User: The target is the retrovirus-related Pol polyprotein from transposon TNT 1-94 of Cajanus cajan, possibly just one domain, and the binder is an 87-residue minibinder.

Target: MVNDTTPPSMSFATLVHLITIRLNSENFLLWRKQVTSLLQNQNLFHIVDGSVEPPSQILDSVPNPRFAQWQAQERNVTSLLLSSLTEEALSETLSADTAQDIWNALHTAYASRSKARELCLHDELQLMRRGSISVTEYGKKFCTICDQLAVIGAPIANDDKVH

Starting design: SAYKEKLEKIYEKLSKLAKKFEEAKKDGSISKKELKKLFKEAFDIDMEFDEVLEKIFSDGEMTKEERDLAVAIYYALASLYKDIYSN

How does the binder sit?

Advisor: Every structure and outcome here is computed, not measured. The binder rests its second and third helices, and the loop between them, on a mostly helical surface. Its aromatic side chains lie along the target's stretch from Trp103 to His122, while binder Asp46 and Asp50 form salt bridges with target Arg32 and Lys115.

User: The first step is A78L, in helix 3. Ala78 makes a backbone hydrogen bond with target Ser112.

Advisor: The predicted effect is negative, and the starting design remains the incumbent, the best so far. No reliable pose emerges. The chains probably approach too closely here to admit leucine.

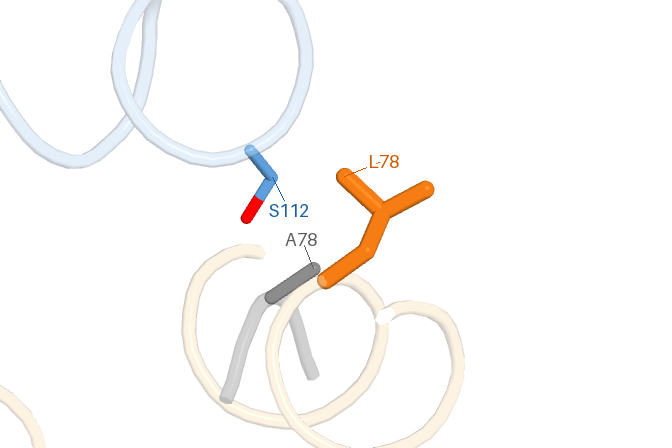
A78L beside target Ser112, with the old side chain gray, the new one orange and target residues blue. Here and below, any dashes link polar atoms that lie close in one sampled model; the text follows the consensus of the predictions, so the two can differ.

User: What about E61D? Glu61, in the loop, touches target Gln126 and forms a salt bridge with Arg130.

Advisor: It is predicted to be neutral and is not kept. The shorter aspartate loses the bridge but hydrogen-bonds to Gln126, which may compensate.

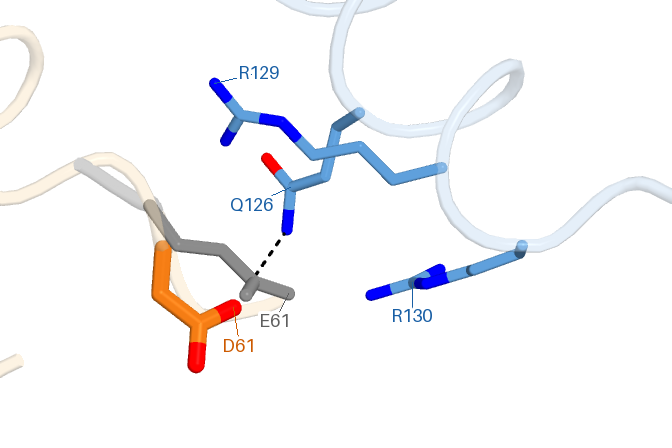
E61D with target Gln126, Arg129 and Arg130.

User: And M47Y, in helix 2, where methionine rests against target Arg32?

Advisor: This ranks higher and becomes the incumbent. Tyrosine keeps the Arg32 contact and adds a hydrogen bond to target Thr36, a plausible source of the gain. Nearby, binder Phe43 trades target Phe45 for Asn104, and binder Phe39 leaves His107.

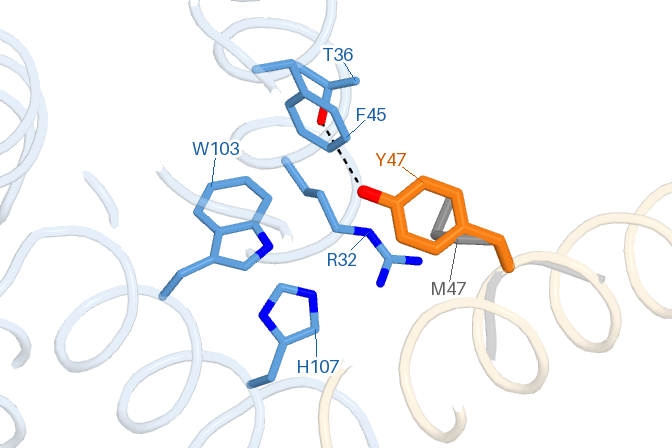
M47Y with target Arg32, Thr36, Phe45, Trp103 and His107.

User: E61W replaces the glutamate that meets target Gln126 and Arg130. How does it fare?

Advisor: It is predicted to be harmless, but the incumbent stands. Tryptophan lies against target Leu125, Gln126 and Arg129. With both a short acid and a large ring tolerated, the salt bridge looks optional.

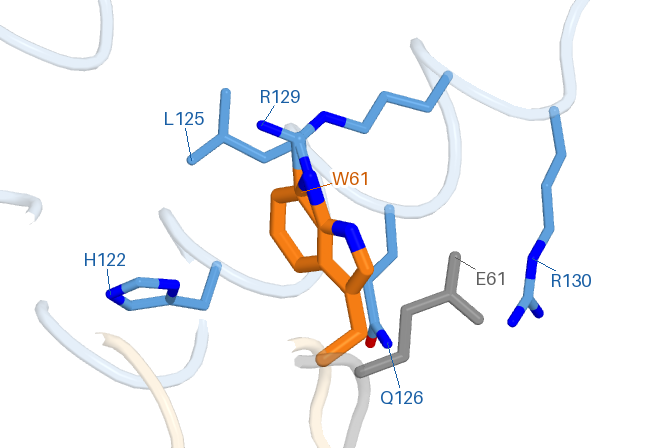
E61W with target His122, Leu125, Gln126, Arg129 and Arg130.

User: Next come F39D, S58R and Y81Q together. Phe39 touches target Asn104, Ser58 grazes Asp160, and Tyr81 lies on His107 and Thr108.

Advisor: The variant comes out far behind in the prediction and is dropped. It has no dependable pose. Swapping two rings for smaller polar groups may strip away packing, though no single edit can be blamed.

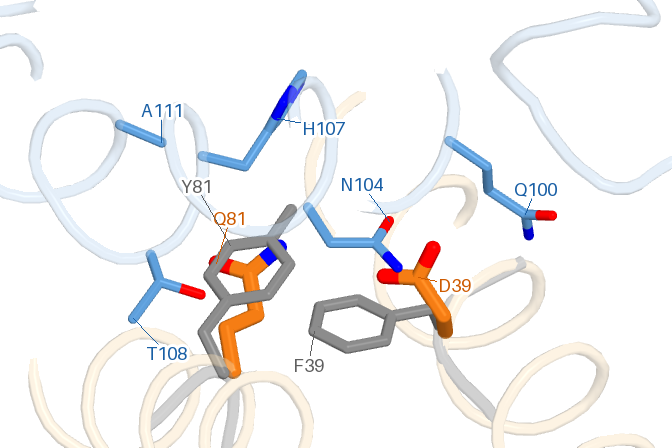
Y81Q and F39D laid onto the incumbent's pose, with target Gln100, Asn104, His107, Thr108 and Ala111.

User: What does F39Y do to that helix 2 contact with target Asn104?

Advisor: The ranking hardly moves, so Phe39 stays. Tyrosine holds the contact and hydrogen-bonds to target Thr108. That bond may merely replace one the hydroxyl would make with water.

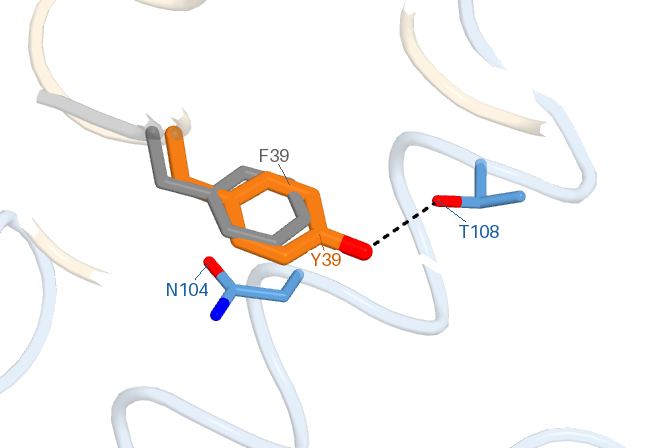
F39Y with target Asn104 and Thr108.

User: And F57S? Phe57, late in helix 2, covers target Glu118, Leu119 and His122.

Advisor: It is predicted to be neutral and is not adopted. Serine makes no lasting contact, and the pose shifts. Binder Tyr81 gains target Ala111, while binder Asp46 and Phe49 lose Lys115 and binder Glu61 loses Gln126. The contacts do not explain why this costs so little.

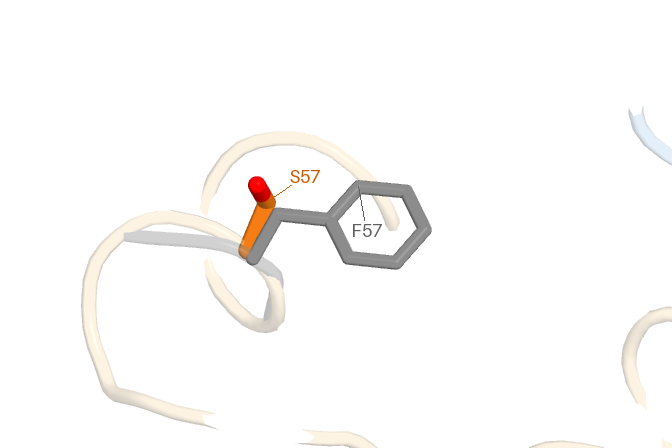
F57S, with the old binder laid onto the new pose.

User: Y81F removes the hydroxyl from the helix 3 ring lying on target His107 and Thr108. What follows?

Advisor: It is predicted to be strongly deleterious, so Tyr81 stays. The binder can no longer be placed with confidence. The hydroxyl seems to matter, perhaps because it suits these polar neighbours, but no modelled hydrogen bond to the target accounts for it.

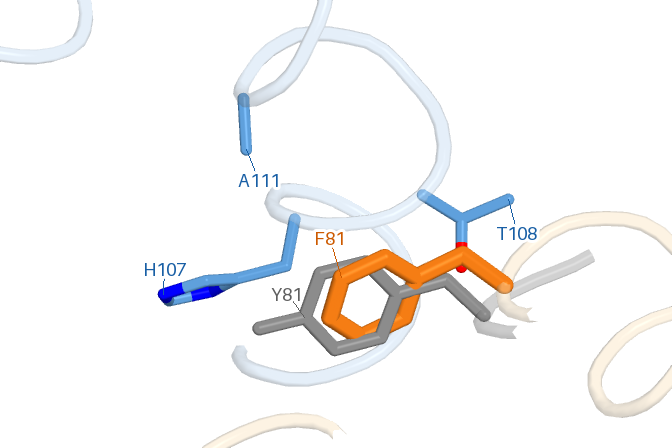
Y81F with target His107, Thr108 and Ala111.

User: How about D50V, at the helix 2 aspartate bridging target Arg32 and Lys115?

Advisor: This ranks far lower and is discarded. No convincing pose forms. Valine cannot pair with those positive charges, and its branched shape also suits a helix poorly, so either could contribute.

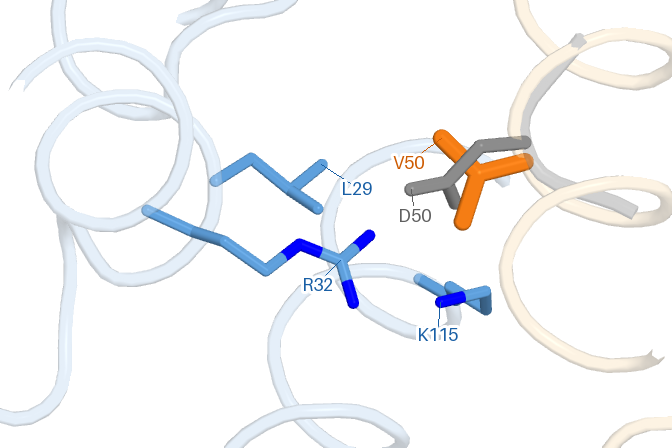
D50V laid onto the incumbent's pose, with target Leu29, Arg32 and Lys115.

User: The next step combines D46H, L53A and E54I. Asp46 pairs with target Arg32 and Lys115, Leu53 brushes Glu118, and Glu54 pairs with the target's Lys33.

Advisor: The predicted effect is strongly negative, and none is kept. The pose becomes uncertain. Removing two acids that face basic residues is a likely cause, but the edits cannot be separated.

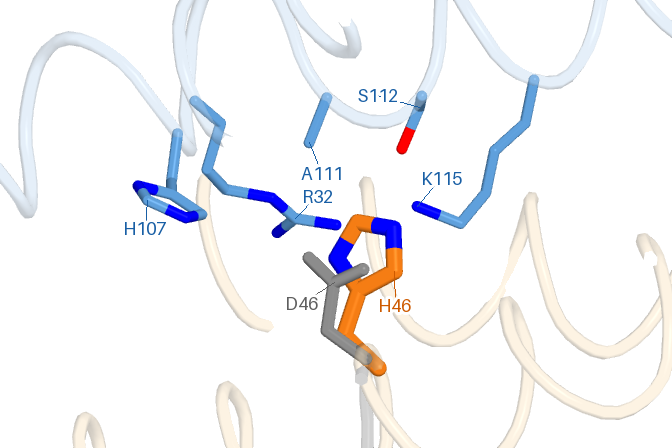
D46H laid onto the incumbent's pose, with target Arg32, His107, Ala111, Ser112 and Lys115.

User: What of K40M, E54Q and F57Y? Lys40 touches target Ser51, Glu54 bridges to target Lys33, and Phe57 covers Glu118, Leu119 and His122.

Advisor: Together they are predicted to be very harmful, leaving the incumbent in place. There is no trustworthy pose. Binder Glu54 again loses its charge, which is suggestive, although it never changes alone.

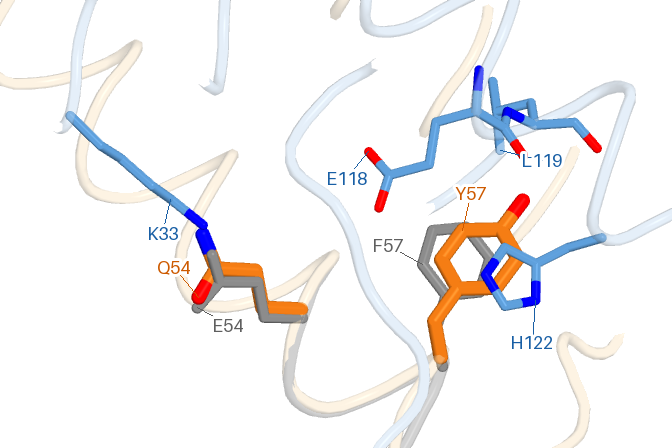
F57Y and E54Q laid onto the incumbent's pose, with target Lys33, Glu118, Leu119 and His122.

User: Now K33L, Y47F and Y81F. The binder's Lys33 pairs with target Glu53, Tyr47 meets Arg32 and Thr36, and Tyr81 meets His107 and Thr108.

Advisor: This set ranks far lower and is set aside. Its placement is unresolved. Y81F alone does similar damage, so little can be concluded about the other two.

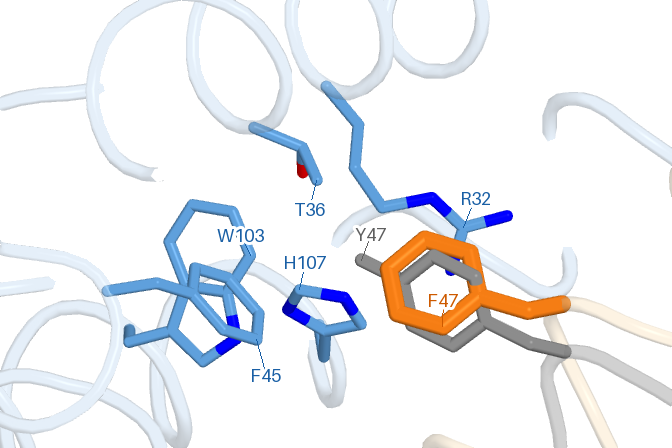
Y47F with target Arg32, Thr36, Phe45, Trp103 and His107.

User: And Y47M with S58K and K82R? Tyr47 contacts target Arg32 and Thr36, while Ser58 and Lys82 only skim Asp160 and Thr108, respectively.

Advisor: The combination comes out far behind in the prediction and is not carried forward. No clear pose appears. The starting design docks with Met47, so suspicion falls on the other edits or the combination, but the contacts offer no explanation.

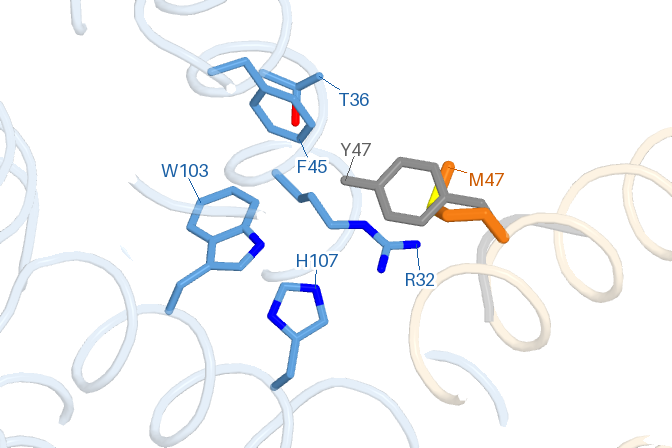
Y47M laid onto the incumbent's pose, with target Arg32, Thr36, Phe45, Trp103 and His107.

User: What about Y74N? Tyr74, in helix 3, sits against target Ser112 and Ala116.

Advisor: It is predicted to be highly beneficial and becomes the incumbent. Asparagine hydrogen-bonds to the backbone of target Ser112 and nestles against that residue and Lys115. A compact amide probably fits this close approach better than a bulky ring, while also finding a polar partner.

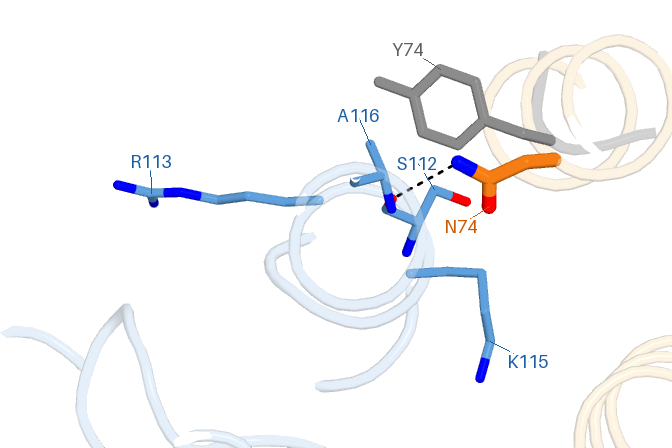
Y74N with target Ser112, Arg113, Lys115 and Ala116.

User: F21L is in helix 1, where Phe21 has no regular contact with the target. What happens?

Advisor: The prediction is essentially unchanged, and the edit is not kept. Leucine also stays clear of the target, which likely explains this. Elsewhere, binder Phe43 gains target Asp49, and binder Glu61 loses its bridge to Arg130.

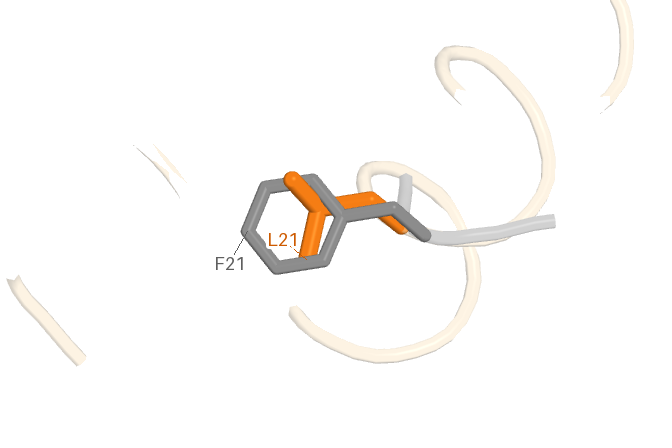
F21L in the binder.

User: Suppose F21L comes with F43Y and Y47M. Phe21 is off the interface, Phe43 touches target Trp103, Asn104 and His107, and Tyr47 touches Arg32, Phe45 and Thr36.

Advisor: The trio is predicted to be helpful and becomes the incumbent. Of those contacts, Tyr43 keeps only His107 and Met47 only Arg32. Binder Phe57 gains target Leu119, while binder Asp46 loses its Arg32 bridge and binder Tyr81 loses His107. These changes do not explain the gain. F43Y is a candidate, since F21L alone is neutral and Y47M undoes an earlier improvement, but it is never isolated.

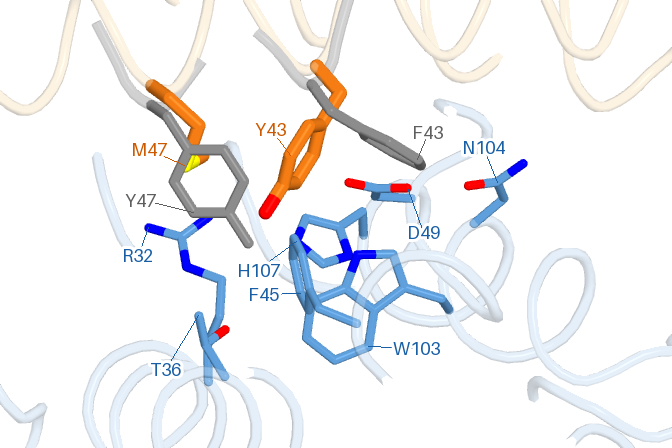
F43Y and Y47M with target Arg32, Thr36, Phe45, Asp49, Trp103, Asn104 and His107.

User: And Y85N, late in helix 3? Tyr85 hydrogen-bonds to target Ser95 and rests on Ala105 and Thr108.

Advisor: It ranks about level, so Tyr85 remains. Asparagine retains only Thr108, which binder Lys82 now also touches. The Ser95 bond appears dispensable.

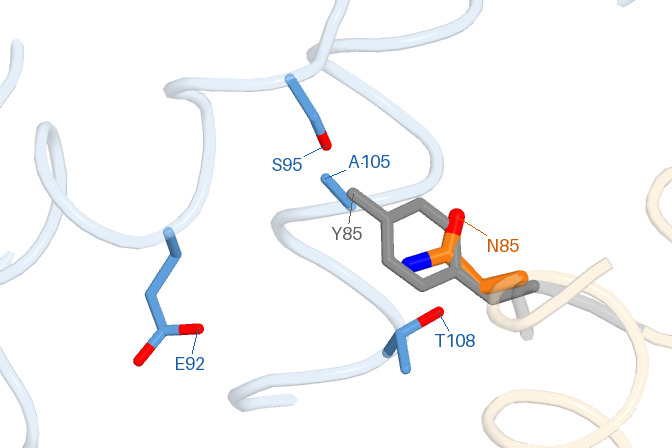
Y85N with target Glu92, Ser95, Ala105 and Thr108.

User: What about D46Y? In the incumbent, Asp46 has only glancing contact with target Arg32, Ala111 and Lys115.

Advisor: The predicted effect is sharply negative, and Asp46 stays. No credible pose results. Tyrosine may crowd the site, and it removes a negative charge near two basic residues, which could matter even without a steady salt bridge.

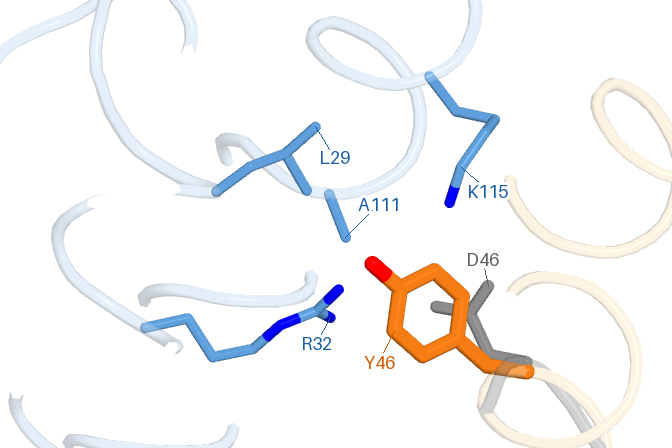
D46Y laid onto the incumbent's pose, with target Leu29, Arg32, Ala111 and Lys115.

User: Which design is best overall?

Advisor: It is the one carrying F21L, F43Y and Y74N, with position 47 back at methionine. It ranks far higher than the start, and its interface is predicted with confidence.

Final design: SAYKEKLEKIYEKLSKLAKKLEEAKKDGSISKKELKKLFKEAYDIDMEFDEVLEKIFSDGEMTKEERDLAVAINYALASLYKDIYSN

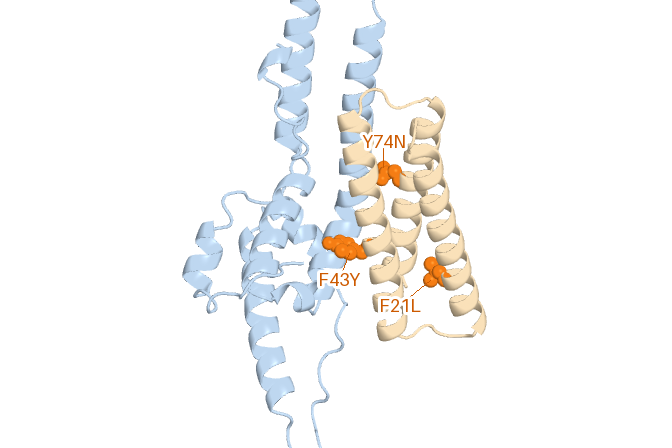
The final complex, with the target pale blue, the binder pale orange and side chains that differ from the start as orange spheres.

User: So what does this target want from a binder?

Advisor: The predictions favor acids at binder positions 46 and 50, facing target Arg32 and Lys115. Around target Ser112 they favor compact side chains: asparagine at binder position 74, the clearest single gain, and alanine at 78. They also favor tyrosine at 81, against target Thr108. The best design has Tyr43 on target His107 and Met47 on Arg32, though that pairing is supported only as part of a group of edits.

Binder positions 21, 39, 57, 61 and 85 tolerate the single edits tried, so they appear to offer more freedom. The predictions argue against added bulk at 46 or 78, a hydrophobic replacement for Asp50 and loss of the Tyr81 hydroxyl. Less certainly, they also discourage removing the charge of binder Glu54, which faces target Lys33.